Side-chain replacements in a minibinder against a DUF59 protein

Target, a DUF59 domain-containing protein from Chloroflexota: MDRDQLQKDVIKRLQSVIDPETGVDIVRMRLIQDITIDDEGNICYVFKPSSPLCPIAVPLALSIMRAISEVPGIMRQKIEVKEYSQAEALTELLQNLFKI

Starting design, an 88-residue minibinder: PISIVEKLLEAKNGSASEQAEKRKELLEELMDQFLKDSKKAKKYKKKIAREFEEFIKNKGNSSESVEELFHMMLHKLFKIYVELKEQN

Predicted starting complex, target first:
Amino acid sequence: MDRDQLQKDVIKRLQSVIDPETGVDIVRMRLIQDITIDDEGNICYVFKPSSPLCPIAVPLALSIMRAISEVPGIMRQKIEVKEYSQAEALTELLQNLFKI
Amino acid sequence: PISIVEKLLEAKNGSASEQAEKRKELLEELMDQFLKDSKKAKKYKKKIAREFEEFIKNKGNSSESVEELFHMMLHKLFKIYVELKEQN
């Protein structure tokens, strides 16, 4: 597996995810950070909403998760939310979605 | 068993009516997982389901509007989840 190519594919796919409040893709806005991918196609990454009180954090996180799941070679995801007022609760909820 | 992510992908297919039905089913599954079986949680589940059906009836004429309504209901579910978690 070419992990560098897979990471580039993930970033390209994430560029299609647009923040509806700004009209700018989330990669340019730096909402996704610390991407790591292992040899089995497991991806870990950090989602930093645009503000601590972002009103669209949940639907935006789900759009990100869907976009990443569509990248060939990605098998499992682990999202962590940071710099958000309910970061721990949202991280827990989103990570439970992957366990099913 | 199909993961929630796979169900999200499947919910994009079909007519707006078919997408709304799949989004409703996914919402119900998420409520069962995150709100549990408490008496208070059952009240919230009924409220969320009723609100989703009402919004779909009034505004669910396209796949885009169905997705927007689904995201709004997920946000409400999250707020309730946080509220119930804080009461533990």

The site was mostly helical, with a hydrophobic surface formed by the target's V58, P59, L62, L90, L93, L97 and F98, and charges at R66 and E92. The binder's first helix laid I4 on target L97, V5 on F98, and L9 and K12 against R66. Its second helix brought L30 and F34 to the region of target L97. Its fourth helix carried H71, L74, F78, Y81 and V82 across the site, while binder E67 and K85 formed salt bridges with target R66 and E92, respectively.

All structures and outcomes here were computed, and no affinity was measured. Each variant was made from the running best, initially the starting design, and replacements always refer to the binder.

Q33Y with F78V impaired predicted binding. Binder Q33 had no steady contact, whereas F78 lay among target V58, Y84, Q86, A89, L90 and L93. The variant could not be placed reliably, so no new contacts could be read. Valine probably filled too little of that pocket, though the tyrosine may have contributed.

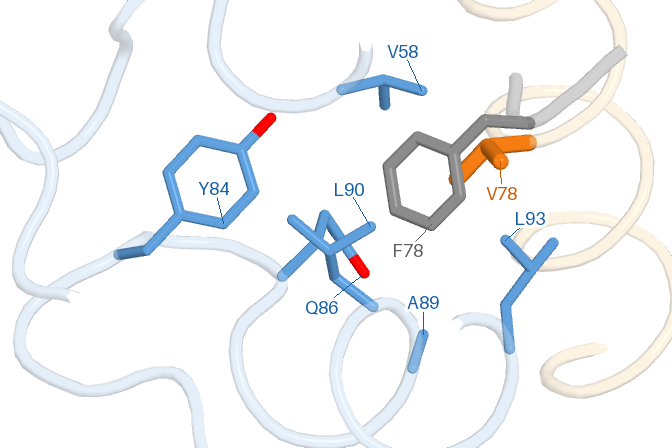
F78V laid onto the earlier pose beside target V58, Y84, Q86, A89, L90 and L93, with the old side chain gray, the new one orange and the target's residues blue. Each close-up shows one of several predicted models, with close polar atoms joined by dashes; the text goes by what most predictions agree on, which may be fewer bonds.

For I4L with H75I, the computed result was parity with the running best. Leucine kept the contact with target L97. Binder H75 had only grazed target P55 and V58, and isoleucine settled against P59, a reasonable nonpolar pairing that brought this variant no net benefit.

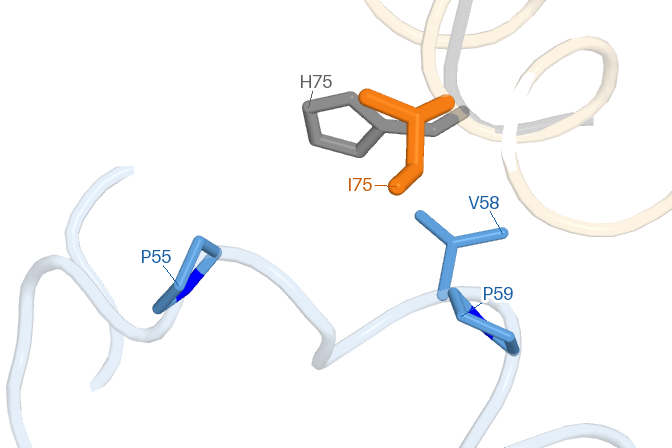
H75I with target P55, V58 and P59.

I4L with Q33K seemed binding-neutral in the model. This time leucine lost its steady hold on target L97, and lysine, like the glutamine before it, found no lasting partner. The contact at binder position 4 was apparently dispensable here.

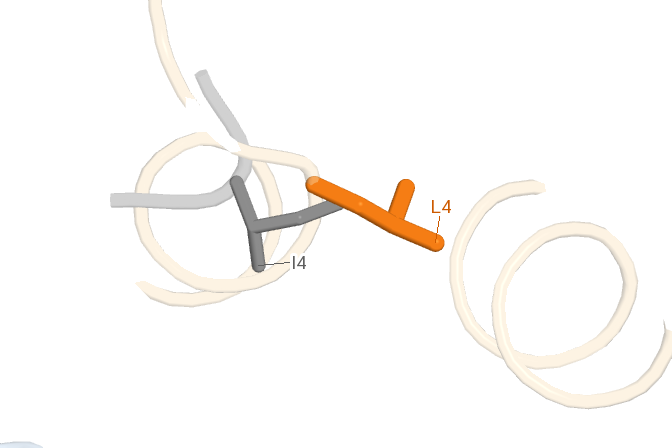
I4L, with the old binder laid onto the new pose and no target residue close enough to draw.

With I4F and L9F, predicted affinity was on par with the running best. Binder F4 still met target L97, while F9 kept R66 and gave up E70. The larger rings were accommodated but reached no new partners.

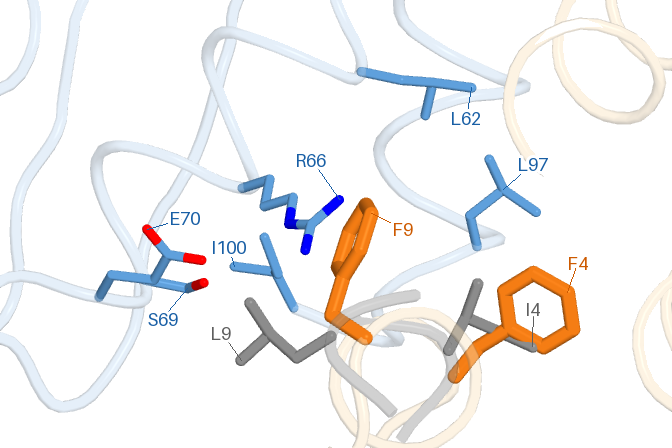
L9F and I4F with target L62, R66, S69, E70, L97 and I100.

K12R with Y81D weakened modelled binding and left the pose uncertain. Binder K12 had sat against the like-charged target R66, and arginine preserved that charge. Y81 had covered target L93; aspartate would remove that cover and put a negative charge near target E92, making it the likelier culprit.

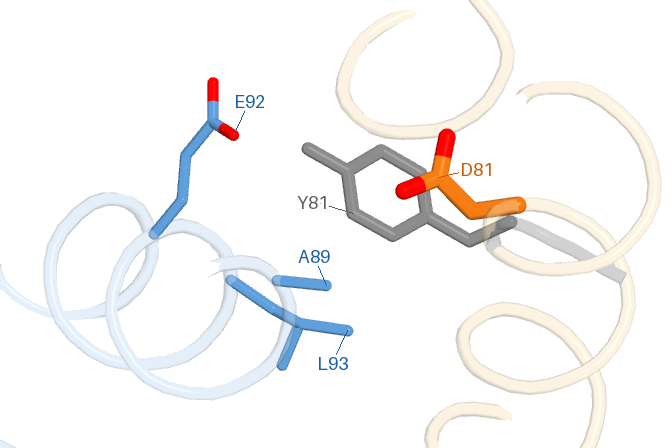
Y81D with target A89, E92 and L93.

E67K with E86P came out as a predicted loss, with no dependable placement. Binder E67 had paired with target R66, which lysine would repel. Binder E86 only brushed target Q86, but proline could disturb the end of the fourth helix. Either could account for the result.

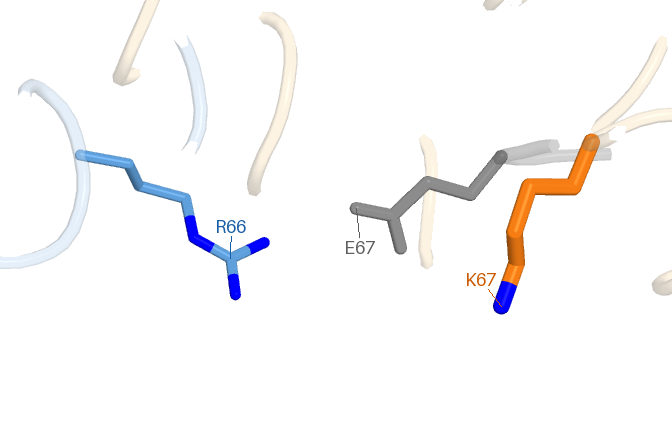
E67K with target R66.

L9V alone appeared to leave computed binding unchanged. Valine touched target R66 and E70 just as leucine had, suggesting that this polar edge asked little of side-chain length.

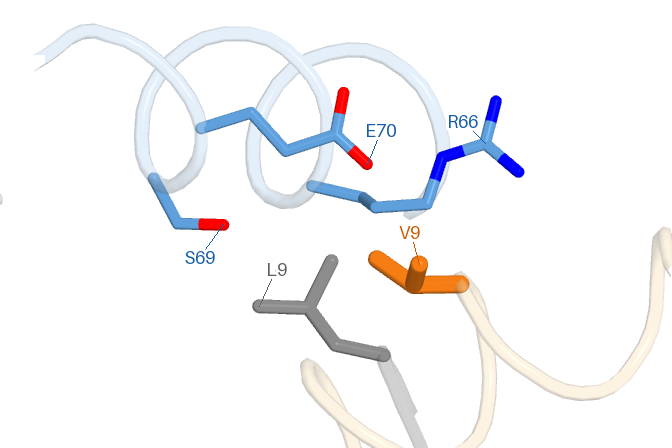
L9V with target R66, S69 and E70.

For Q33R with H71N, predicted affinity matched the running best. Arginine reached target I100, where glutamine had made no steady contact, and asparagine took over histidine's place on target P59. The added reach did not register as a gain.

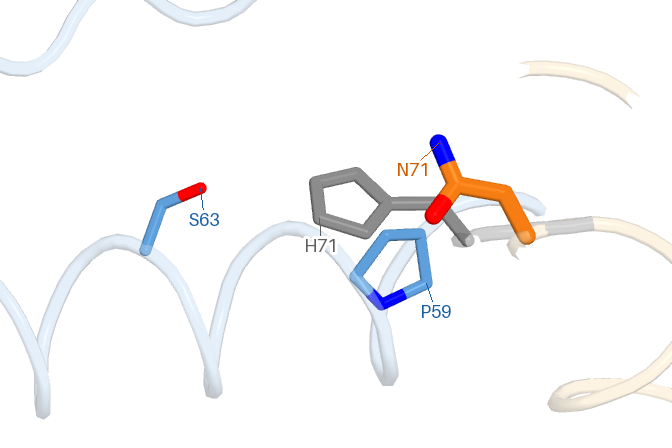
H71N with target P59 and S63.

L9F with H71Y did not move predicted binding. Tyrosine stayed on target P59, but phenylalanine no longer held R66 or E70, and binder V5 came away from target F98. The contacts do not explain why these losses cost so little.

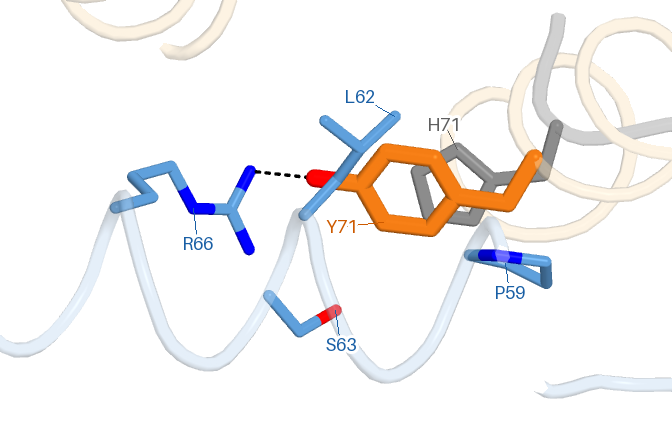
H71Y with target P59, L62, S63 and R66.

F78R with V82Y gave a computed loss and no trustworthy pose. Arginine would bring a charge into the largely nonpolar pocket that binder F78 had filled, and tyrosine might crowd target Q86, against which V82 had rested. Their effects could not be separated.

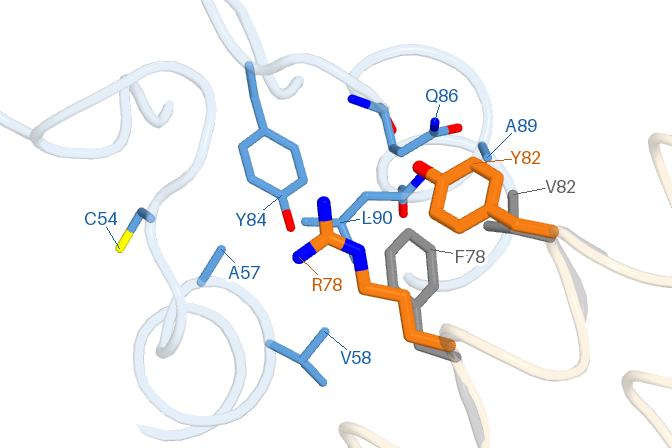
F78R and V82Y laid onto the earlier pose, with target C54, A57, V58, Y84, Q86, A89 and L90.

L30M with F78V seemed to hurt binding in the model, and the binder's position was unresolved. Binder L30 had touched target L97, which methionine could plausibly do too. F78V had now fared badly with different partners, strengthening the inference that its pocket needed a large hydrophobic group.

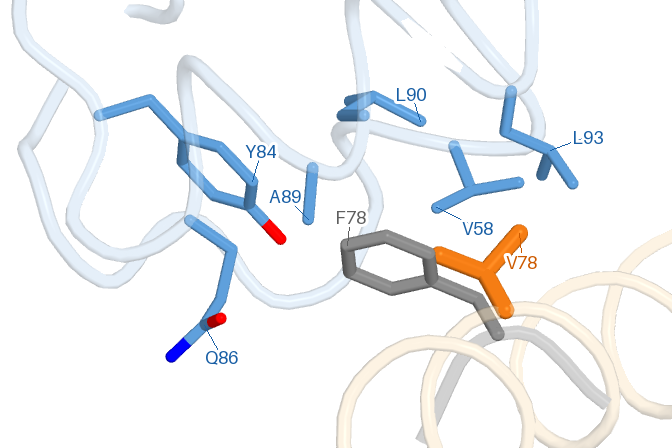
F78V with target V58, Y84, Q86, A89, L90 and L93.

With I4M and E86Q, computed affinity stayed level with the running best. Methionine kept the contact with target L97, while the binder's new Q86 lost the faint touch that glutamate had made with the target's Q86. Both positions seemed permissive toward these changes.

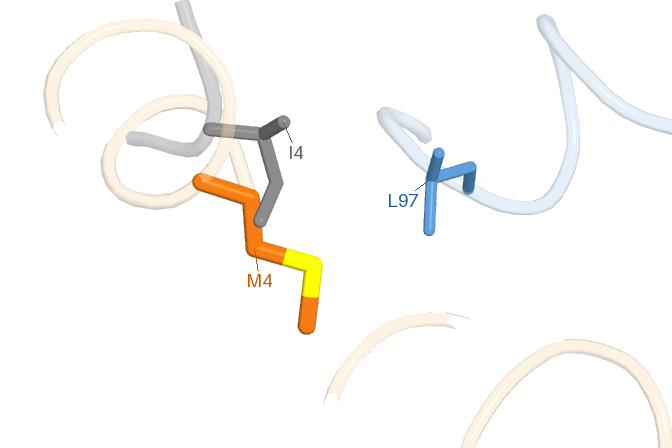
I4M with target L97, the old binder laid onto the new pose.

H71N on its own made little difference to predicted binding. Asparagine lay against target P59 as histidine had, so a ring did not seem necessary there.

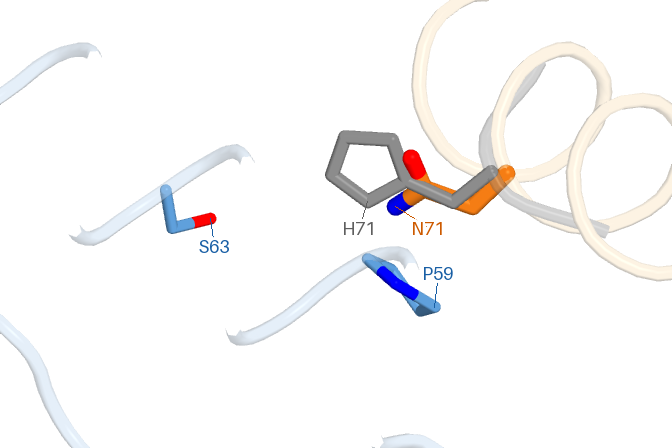
H71N with target P59 and S63.

For H71M with V82S, the modelled result was a loss, without a reliable pose. Binder H71 had contacted target P59, and V82 target Q86. Since position 71 had accepted both asparagine and tyrosine, I would suspect the small, polar serine first, though methionine was never tested alone.

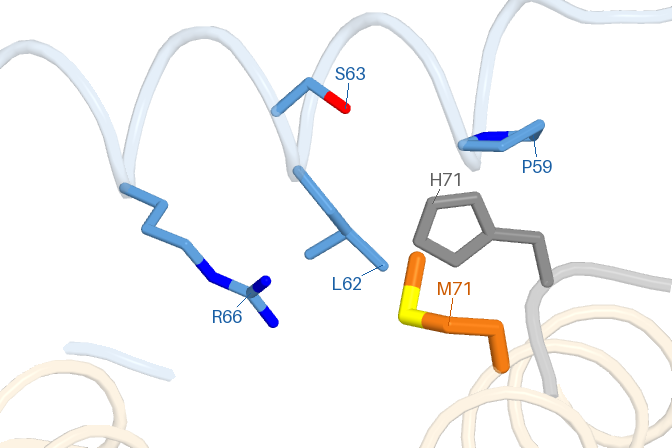
H71M with target P59, L62, S63 and R66.

H71N with H75I improved predicted binding. Asparagine remained on target P59, and isoleucine joined it there, replacing histidine's glancing contacts with P55 and V58. H71N had been neutral alone, and H75I neutral alongside I4L, so the benefit seemed to depend on the combination. Perhaps the smaller neighbor let isoleucine sit better on the proline ring. Both replacements were carried into the new running best.

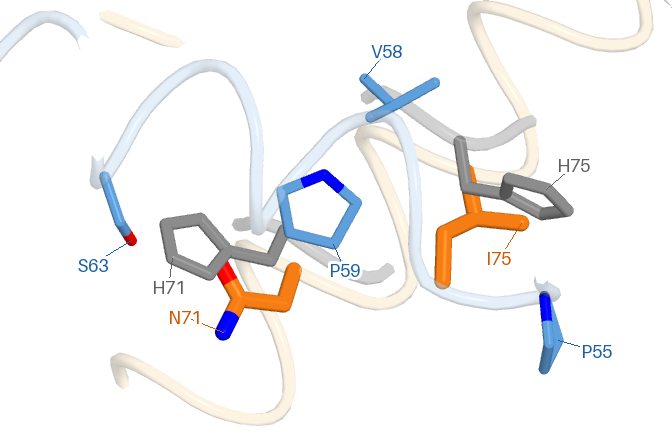
H75I and H71N with target P55, V58, P59 and S63.

With L8F and Y81P, predicted affinity fell far below the running best, and no pose could be trusted. In the running best, binder L8 lay against target R66, and Y81 against A89 and L93. Proline would remove that aromatic surface and a backbone hydrogen bond within the helix, a plausible cause, although crowding by phenylalanine could not be excluded.

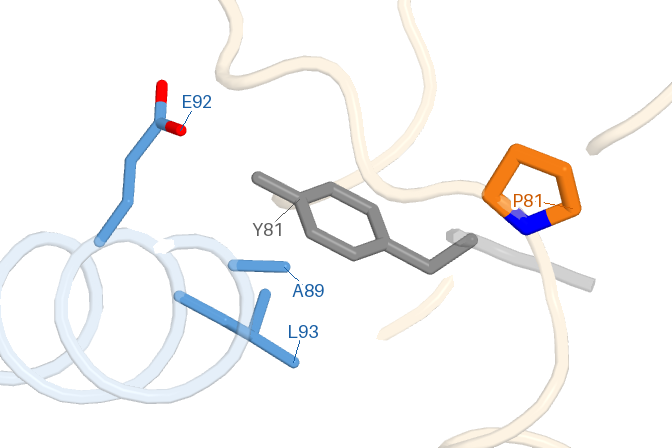
Y81P laid onto the earlier pose, with target A89, E92 and L93.

L30M with Q33R greatly improved computed binding. Methionine only skimmed target L93 and L97, whereas leucine had rested on L97. Binder Q33 had just grazed L97, but arginine hydrogen-bonded to target N96 and to the backbone of N96 and K99, a good use of its long reach and several donors. The binder's N-terminus also engaged: P1 met target I100, S3 met F98, and V5 made a backbone hydrogen bond with L97.

Q33R had formed none of these bonds in its earlier, neutral pairing with H71N, so M30 or I75 may have helped to position it, and arginine cannot take sole credit. L30M and Q33R both joined the running best.

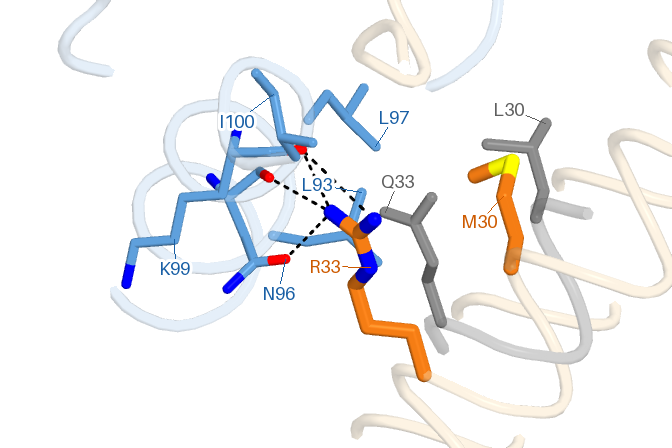
Q33R and L30M with target L93, N96, L97, K99 and I100.

V5M alone gave a predicted gain over the running best. Methionine kept valine's contacts with target L97 and F98, including the backbone bond to L97, and extended to M65 and R66. Binder L8 lost its contact with target R66, and L9 with E70, but the longer, flexible side chain apparently more than compensated. V5M was kept.

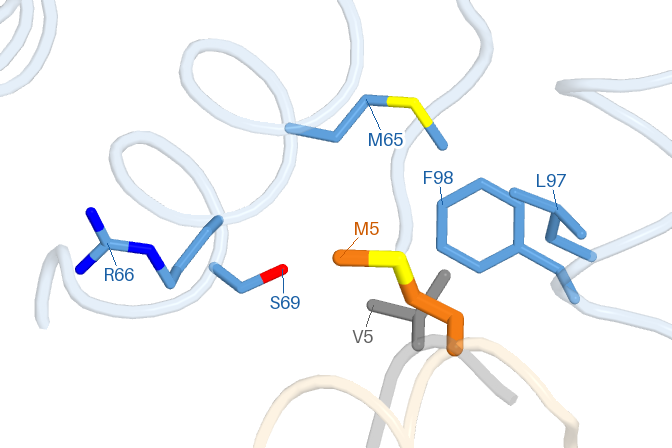
V5M with target M65, R66, S69, L97 and F98.

F34T with N71Q seemed to hurt modelled binding badly, and the pose became unreliable. Binder F34 had spanned target L93, N96 and L97, a surface threonine could hardly cover. N71 had rested on target P59, and the longer glutamine might have upset its arrangement with binder I75. The lost ring looked the more likely cause, but neither change was isolated.

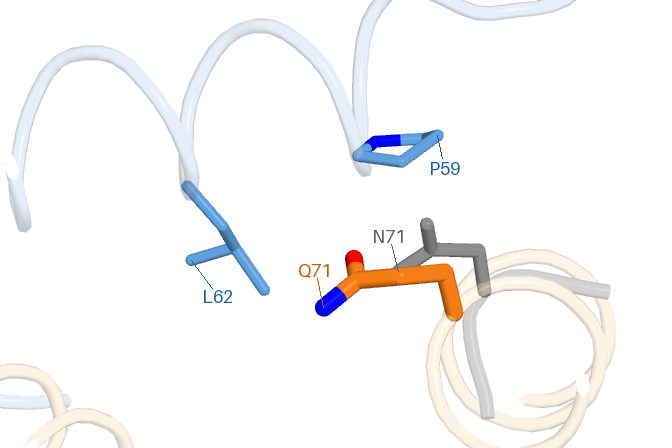
N71Q laid onto the earlier pose, with target P59 and L62.

The overall best carried V5M, L30M, Q33R, H71N and H75I. It was predicted to bind far better than the starting design, with a confidently modelled interface.

Its sequence: PISIMEKLLEAKNGSASEQAEKRKELLEEMMDRFLKDSKKAKKYKKKIAREFEEFIKNKGNSSESVEELFNMMLIKLFKIYVELKEQN

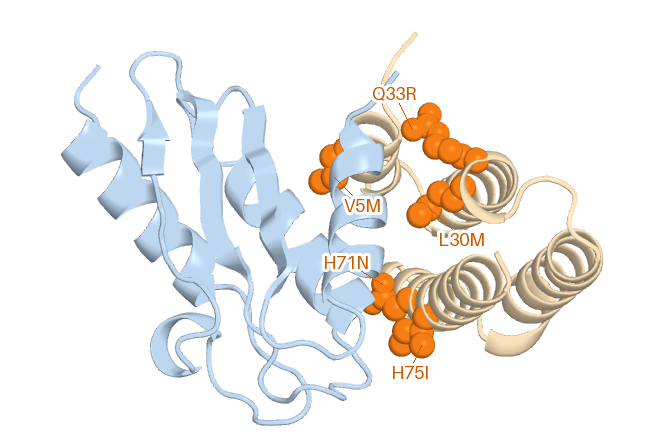
The whole final complex, with the target pale blue, the binder pale orange and the side chains that differ from the start as orange spheres.

Against this target, the predictions favored broad hydrophobic coverage edged by polar contacts. The binder's aromatic residues appeared to carry the core: F78 among target V58, Q86, A89 and L90, F34 over L93 and L97, and Y81 over A89 and L93. Binder L74 covered target L62 and V82 met Q86, while Y81 hydrogen-bonded to target E92 and K85 formed a salt bridge with it.

Around that core, the models preferred a long hydrophobic side chain at binder position 5, reaching target M65 and F98; arginine at 33, together with methionine at 30, bonding around target N96 and K99; and a small asparagine at 71 paired with isoleucine at 75 on target P59. Binder positions 4 and 9 tolerated several hydrophobic residues without a predicted benefit.

The predictions argued against shrinking the aromatics at 34, 78 and 81, putting a charge at 78 or 81, or introducing proline into the fourth helix. More tentatively, they disfavored serine or tyrosine at 82 and a positive charge at 67 facing target R66. All of these cautions came from paired replacements, so they remain inferences about the individual positions.